# Mutations in a minibinder against a DUF3168 domain-containing protein

The target was a DUF3168 domain-containing protein from Hyphomicrobiales.

Target sequence: MSAAHDLQAAIVAALKADTELVALLGDADRVLDRVPPGRDFPFIAIGRTSIRDWSTDDRTGGEHLVTLRCWSRATSRAEVLAVAERMTAALEGLTGVRGDTRIVSLEPVSSDHGYEPADRAWRATLRFRSLTEPA

Starting minibinder sequence: MDIRLSKYGVYRVALEVIEEMLSEDPNIEIERIRIQPLSDKKKALVEIFFIDSEGKKRKKEIVVPLRRDRR

The predicted pose of the binder on its target:
């Protein structure tokens, strides 16, 4: 499996394992890598990951820029911000081995939050940087 | 379900600032919030984009200390 796939799997597992996040979402099945029509709000969608080679003198690694989104149809932005904050807390500093990949680091880069009129929903977009290496 | 944010977190501070802005002028429209850690990793820049009561796009910036949750 690719490092990007292993990283995504680790992120999904961490989000689903966070009891406070799951309570905000309603259940763990609100963490989605594919968003079907007619889904219940709130939910988290796993976005695109880009990867660049990251290497040191004595090992090979990858740098991943990971995008995650969460969506809410609450009457104010408070719910989407709470979900985004908890997502950040659940993921910041994630390390460990998943499949053939060692996750060296996972750190937040930025987040953007606003209302999307076309979707009639509040959206937060979170970006993280991760360094990985072969396990 | 109760919506909870960290009492001392960056997100809570952003909401409090927005509430204050709306209390002072209820005719503004908050469009977007951007949060990014600063290079020292001890503070975050929060940018609040809004349309003022005259219809002009504006931005409010605040710098907020990052707090580490203990587990």
């Amino acid at each position: 499996m690719s490092a990007a796939h292993d990283l995504q799997a680790a992120i999904v597992a961490a989000l689903k394992a966070d009891t406070e996040l799951v309570a905000l979402l309603g259940d763990a099945d609100r963490v989605l890598d594919r968003v079907p029509p007619g889904r219940d709000f709130p939910f988290i969608a796993i976005g695109r990951t880009s990867i660049r080679d990251w290497s040191t003198d004595d090992r090979t690694g990858g740098e991943h820029l990971v995008t995650l989104r969460c969506w809410s149809r609450a009457t104010s932005r408070a719910e989407v911000l709470a979900v985004a904050e908890r997502m950040t807390a659940a993921l910041e500093g994630l390390t460990g081995v998943r499949g053939d990949t060692r996750i060296v680091s996972l750190e937040p880069v930025s987040s953007d939050h606003g209302y999307e009129p076309a979707d009639r929903a509040w959206r937060a977009t979170l970006r993280f940087r991760s360094l990985t290496e072969p396990a | 379900m109760d919506i909870r944010l960290s009492k001392y977190g960056v997100y809570r501070v952003a909401l409090e600032v927005i509430e204050e802005m709306l209390s002072e002028d209820p005719n503004i429209e908050i469009e977007r919030i951007r949060i990014q850690p600063l290079s020292d990793k001890k503070k975050a820049l929060v940018e609040i984009f809004f349309i003022d009561s005259e219809g002009k796009k504006r931005k409010k910036e605040i710098v907020v200390p990052l707090r580490r949750d203990r587990r």

All structures and effects on binding were predicted computationally, and none was measured.

## 1. Y11D and E31S

Judged against the parent sequence, the Y11D/E31S design was predicted to hold the target far more loosely. Binder Y11, in the first helix, had rested against target L81, A84, E85 and H113 and hydrogen-bonded to S111 and H113, whereas binder E31 only grazed the target. The mutant could not be placed reliably. A short acidic side chain near target E85 was a plausible cause, although neither mutation was tested alone.

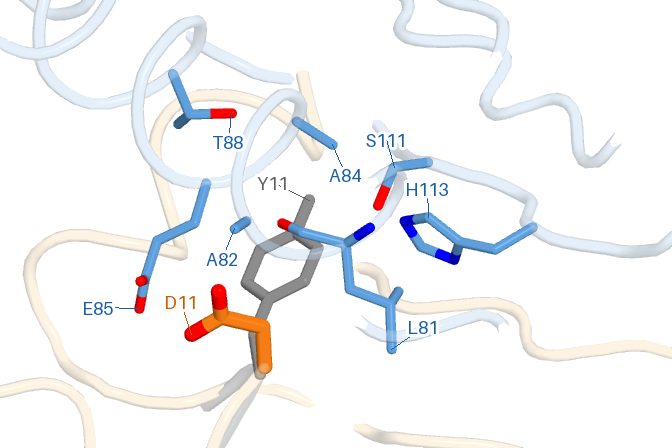
Y11D overlaid on the parent's pose, with the old side chain gray, the new one orange and target residues, including L81, E85 and H113, blue. These views use one predicted model apiece and draw its polar contacts as dashes; some don't hold up in repeat predictions, and the text doesn't count them.

## 2. G9N

G9N left predicted binding essentially as it was. Binder G9, in the first helix, had only brushed target E85, and the asparagine formed a hydrogen bond with it. That bond may have done little more than replace bonds to water. The mutation was not kept.

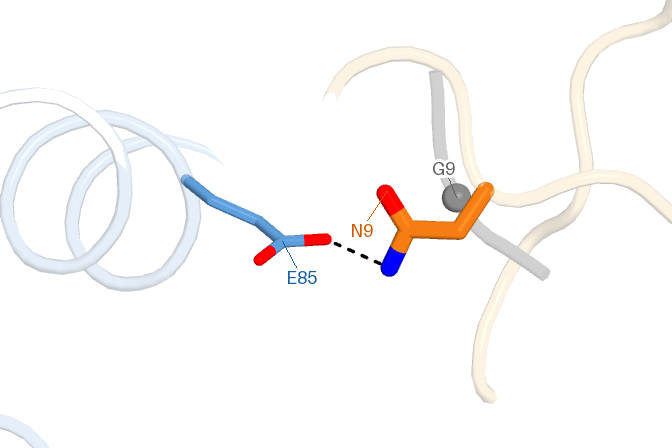
G9N beside target E85.

## 3. I3Y, Y11V, R34K and I35H

Under I3Y, Y11V, R34K and I35H, modelled binding was worse. The binder adopted a different pose in which none of the four new residues made lasting contact. Gone were the contacts of binder Y11, the salt bridge from binder R34 to target D112, and the backbone pairing of binder I35 with target S111. With both helix and strand disturbed, no single mutation could be blamed.

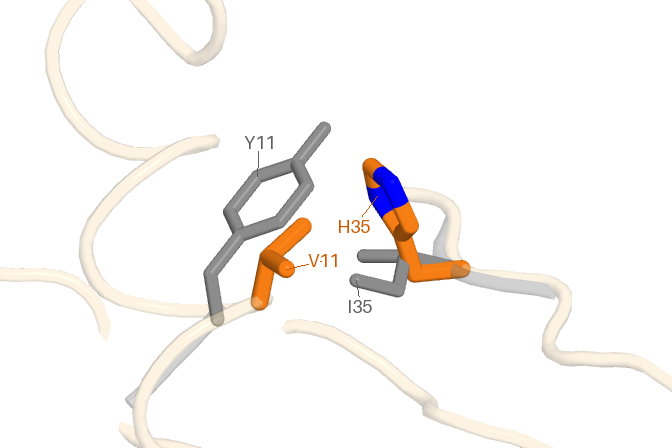
Y11V and I35H, with the old binder overlaid on the new pose and no target residue near enough to draw.

## 4. M1K, R4Q, I30L and I35T

Relative to the parent sequence, the design with M1K, R4Q, I30L and I35T had a much looser predicted hold. Binder M1 had touched target L24, and binder R4 had made only marginal contact. In the binder's first strand, I30 had lain against target R77 and I35 against target H113. No dependable complex emerged, so the effect of each mutation remained unclear.

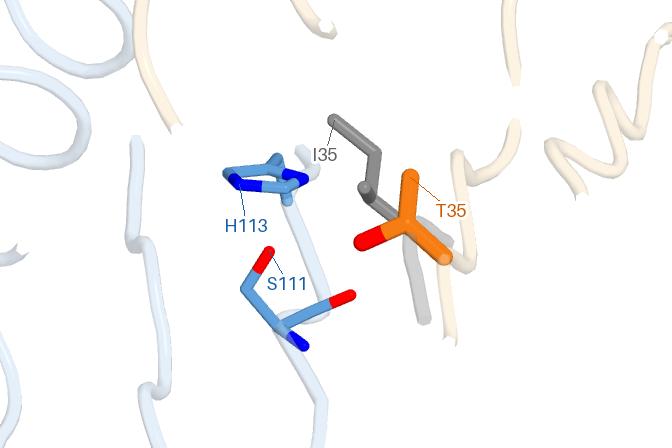
I35T overlaid on the parent's pose, near target S111 and H113.

## 5. L5R, Y11W, L15F and I30F

Together, L5R, Y11W, L15F and I30F greatly weakened computed binding. Binder L5, L15 and I30 had contacted target E85, L81 and R77, respectively, and binder Y11 had bridged the target's helix and strand. All four replacements were larger and may have crowded the interface, but the resulting structure was too uncertain to confirm this.

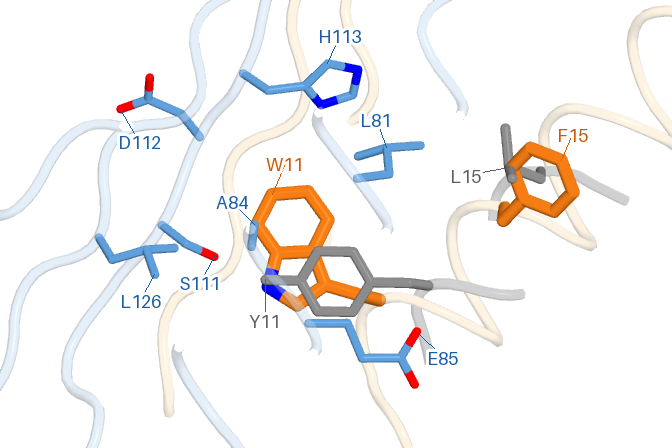
Y11W and L15F near target L81, A84, E85 and H113.

## 6. I30L

Under I30L alone, predicted binding was far worse. Binder I30 had met target R77 through both nonpolar contact and a backbone hydrogen bond, and with leucine the binder had no reliable placement. Because the two residues are isomers, shape was the likely issue: isoleucine branches at the β-carbon, which suits a strand. This mutation could by itself have accounted for the outcome of design 4.

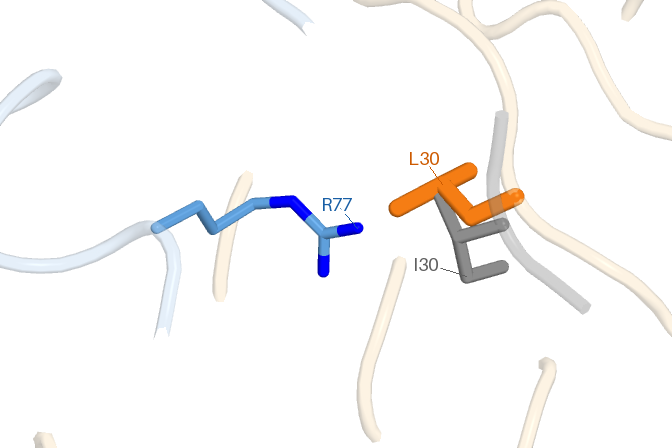
I30L beside target R77.

## 7. I35Q

Compared with the parent sequence, the I35Q design was modelled as holding the target far less firmly. Binder I35 had paired its backbone with target S111 and laid its side chain against target H113. Glutamine gave no trustworthy pose. It could in principle make the same backbone bond, which suggested that the nonpolar side chain helped seat the strand.

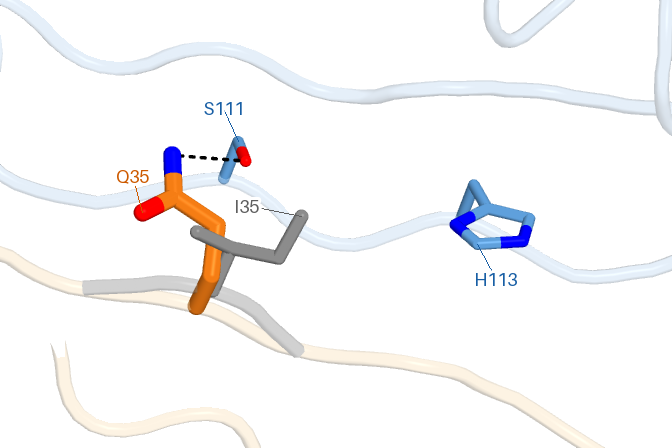
I35Q near target S111 and H113.

## 8. R32Q and I35G

R32Q with I35G sharply weakened predicted binding. The first mutation removed the charge behind the salt bridge from binder R32 to target D112. The second removed the side chain beside target H113 and probably made the strand more flexible. Either could have contributed, and the binder's position on the target was left unresolved.

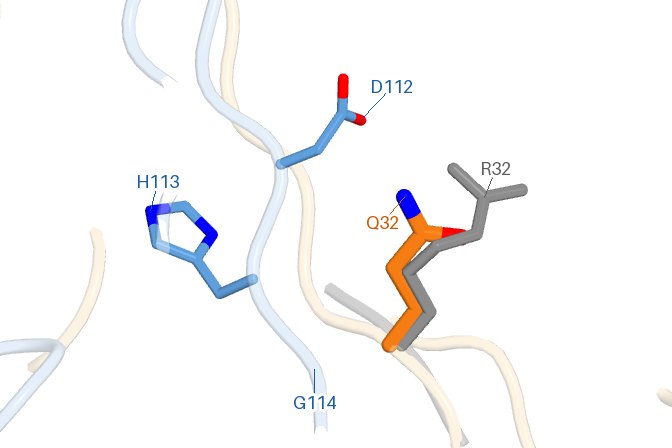
R32Q overlaid on the parent's pose, near target D112, H113 and G114.

## 9. Y11H

Under Y11H, computed binding was better. The histidine retained the tyrosine's contact with target L81 and E85, but hydrogen-bonded to E85 instead of target S111 and H113. The binder settled into a shifted position, and its L15 gained contact with target A78. A smaller ring still capable of hydrogen bonding seemed to fit the target helix well. This design became the parent sequence.

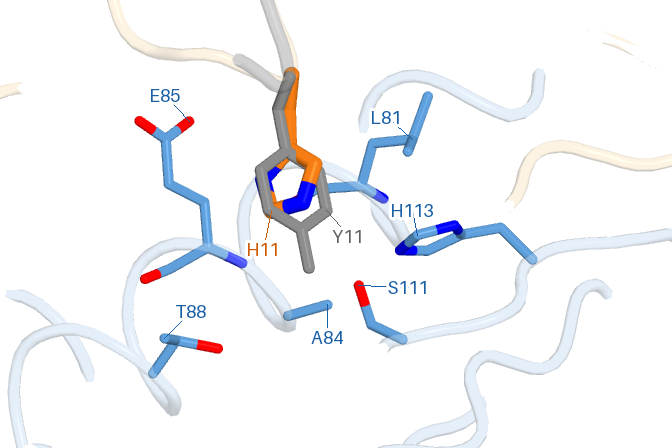
Y11H among target L81, A84, E85, T88, S111 and H113.

## 10. R12Y, L15E, E31Y and R32M

Against the new parent sequence, the design with R12Y, L15E, E31Y and R32M had a far looser predicted hold. Binder L15 had nestled against target R77, A78 and L81, whereas the glutamate only skimmed R77. Binder M32 touched target D112 but could not form a salt bridge, and both tyrosines stayed peripheral. The binder moved, its K7 pairing with target E92 while its I30 lost target R77 and its I35 lost target H113. The lost nonpolar contact and the missing charge at position 32 were both plausible causes.

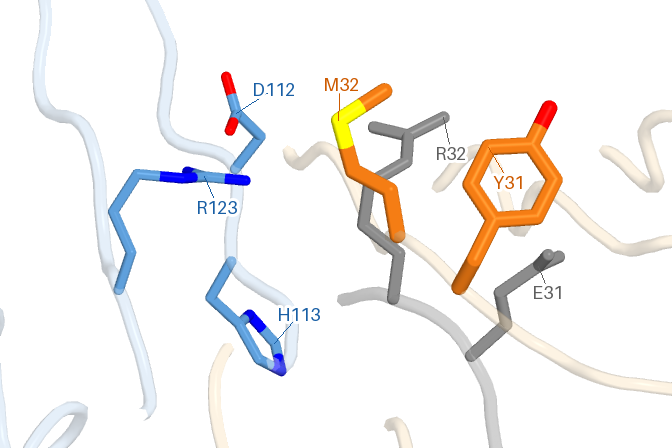
R32M and E31Y near target D112, H113 and R123.

## 11. P37V

P37V left modelled binding about the same. Binder P37 had lain against target P108 and V109. Valine, which has the backbone NH that proline lacks, kept the P108 contact and formed a backbone hydrogen bond with V109. Meanwhile, binder H11 switched its hydrogen bond from target E85 to H113, and binder Q36 lost target S110. These changes may have cancelled out, and the mutation was not retained.

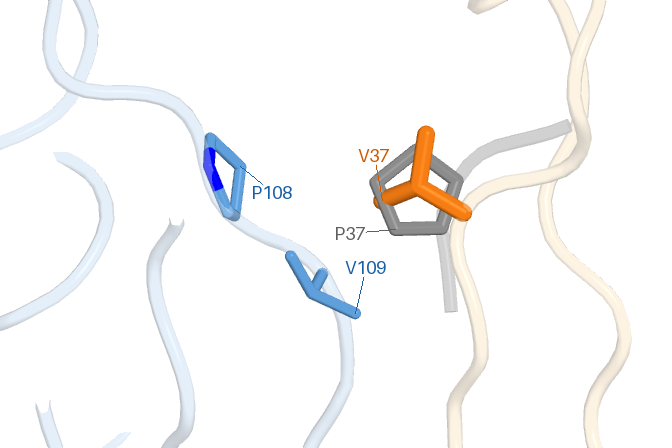
P37V beside target P108 and V109.

## 12. I35L

Under I35L, predicted binding was much worse. Binder L35 preserved the backbone bond to target S111, but its side chain leaned on S111 instead of H113. As the binder shifted, its P37 lost target P108, while its H11 gained target S111 and its I18 gained target R77. Leucine's shape may have suited this pose poorly, although the contacts did not explain so large a decline.

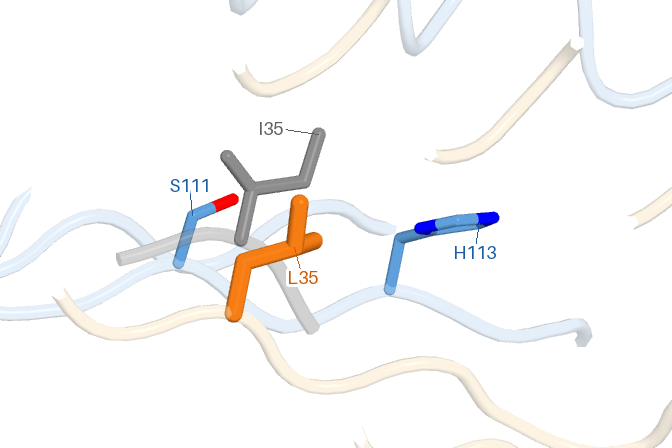
I35L near target S111 and H113.

## 13. K7F, Y8R, I35L and P37V

Judged against the parent sequence, the design with K7F, Y8R, I35L and P37V had a firmer predicted hold. Binder K7 and Y8, in the first helix, had made no sustained contact. F7 now lay against target T88, P108, S110 and S111. R8 contacted target A89 and formed a salt bridge with target E85, despite the nearby positive charge of target R86. Both new residues also made backbone hydrogen bonds to target E92.

Along the binder strand, L35 reached target S111 and H113, and V37 paired with target V109. In the shifted pose, binder R12 gained a salt bridge to target E85, binder H11 traded its bond to E85 for one to target T88 and lost target L81, and binder L15 lost target A78. Since I35L alone had been harmful and P37V neutral in the predictions, the new helix contacts probably mattered, though neither K7F nor Y8R was isolated. All four mutations entered the parent sequence.

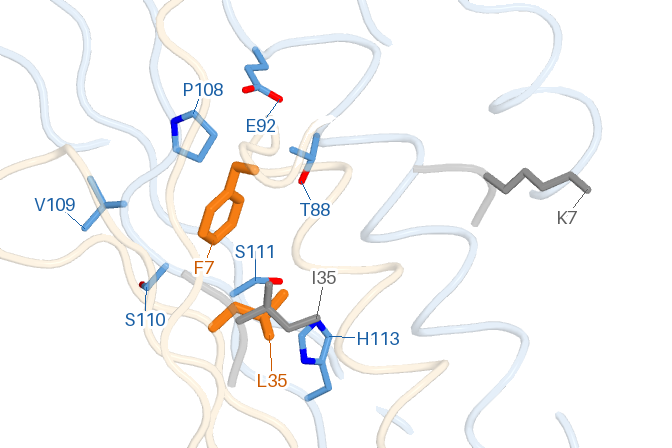
I35L and K7F among target T88, E92, P108, S110, S111 and H113.

## 14. S6R, R32N, R34K and L35H

S6R, R32N, R34K and L35H together weakened computed binding severely. Binder R6 gained a salt bridge to target E92, and binder K34 touched target D112, but binder N32 gave up the arginine's salt bridges to target D112 and E116. Binder H35 hydrogen-bonded to target S111 in place of leucine's nonpolar contacts. Binder F7 also lost target T88, and binder R8 lost its salt bridge to target E85. The new polar bonds apparently did not make up for these losses.

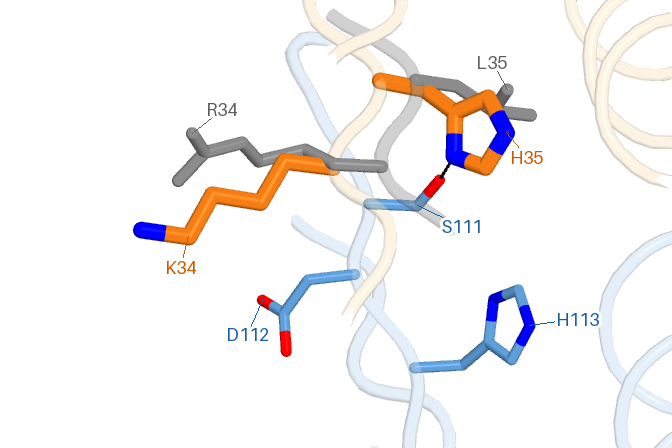
L35H and R34K near target S111, D112 and H113.

## 15. I33M and L35R

Under I33M and L35R, modelled binding was far worse. Binder M33 kept the backbone pairing with target H113, but its side chain touched H113 instead of L81. Binder R35 formed a salt bridge with target E85 and a hydrogen bond with target S111, giving up leucine's nonpolar contacts. Binder F7 lost its contact with target T88 and its bond to E92. A long, charged residue between helix and strand may have disrupted the fit, though I33M could have shared the blame.

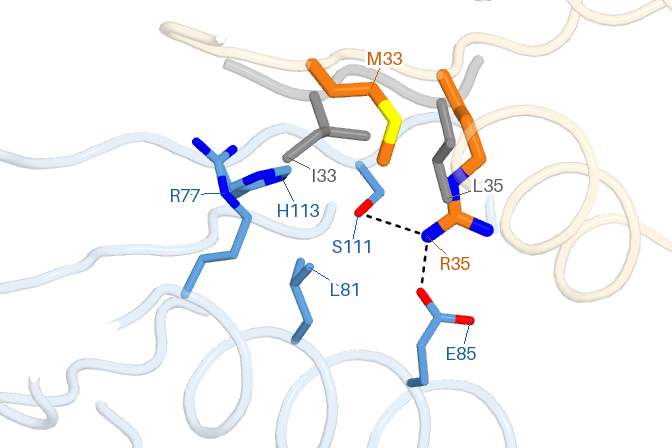
L35R and I33M near target L81, E85, S111 and H113.

## 16. I30V and R34L

Relative to the parent sequence, the I30V/R34L design was predicted to hold the target more firmly. Binder V30 stayed against target R77, without the earlier backbone hydrogen bond, and retained the β-branching that leucine had lacked. Binder R34 had by then made only slight contact, whereas L34 rested against target D112. Binder R32 lost its close contact with D112 and its salt bridge to target E116, but remained charge-paired with D112. The contacts did not clearly explain the gain or assign it to either mutation. Both were kept.

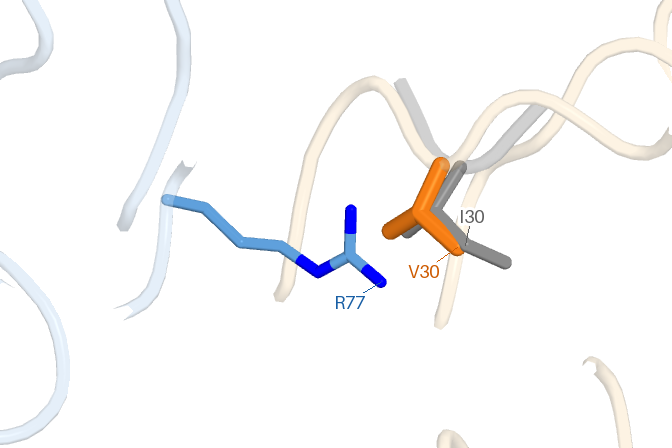
I30V beside target R77.

## What the target wanted from a binder

Design 16 was the best overall, carrying K7F, Y8R, Y11H, I30V, R34L, I35L and P37V. Its interface was modelled with confidence, and its predicted binding was far better than that of the starting sequence.

Final sequence: MDIRLSFRGVHRVALEVIEEMLSEDPNIEVERILLQVLSDKKKALVEIFFIDSEGKKRKKEIVVPLRRDRR

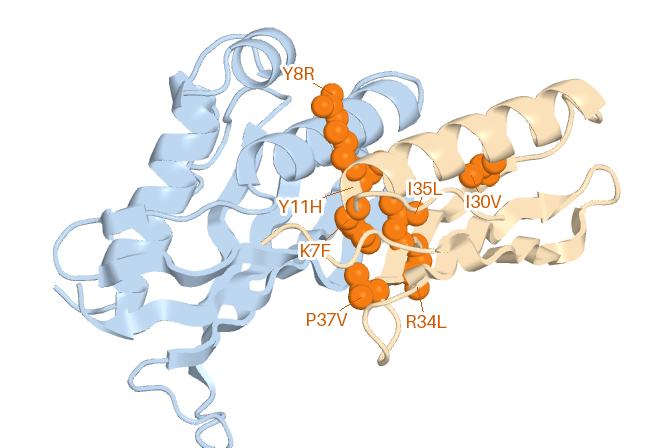
The final complex, with the target pale blue, the binder pale orange and side chains that differ from the start shown as orange spheres.

The predictions favored a binder that engaged the target's helix and strand together. On the binder's helix, the preferred arrangement had an aromatic residue at position 7 between target T88 and P108, arginines at 8 and 12 facing target E85, and leucine at 15 against target L81. Histidine at binder position 11 was the only improvement traced to a single mutation.

On the binder's strand, the predictions favored backbone pairing of positions 33, 35 and 37 with target H113, S111 and V109, supported by aliphatic side chains. Binder position 30 suited a β-branched residue against target R77, while arginine at 32 and leucine at 34 met target D112. Position 35 depended on context, accepting leucine only alongside other mutations.

The predictions argued against leucine at binder position 30 and against glycine or polar residues at 35. Less directly, because these came only in combinations, they disfavored acidic residues at 11 or 15, larger rings at 11, 15 or 30, and removal of the charge at 32. An added hydrogen bond or salt bridge did not by itself ensure better predicted binding, particularly where nonpolar contact was lost.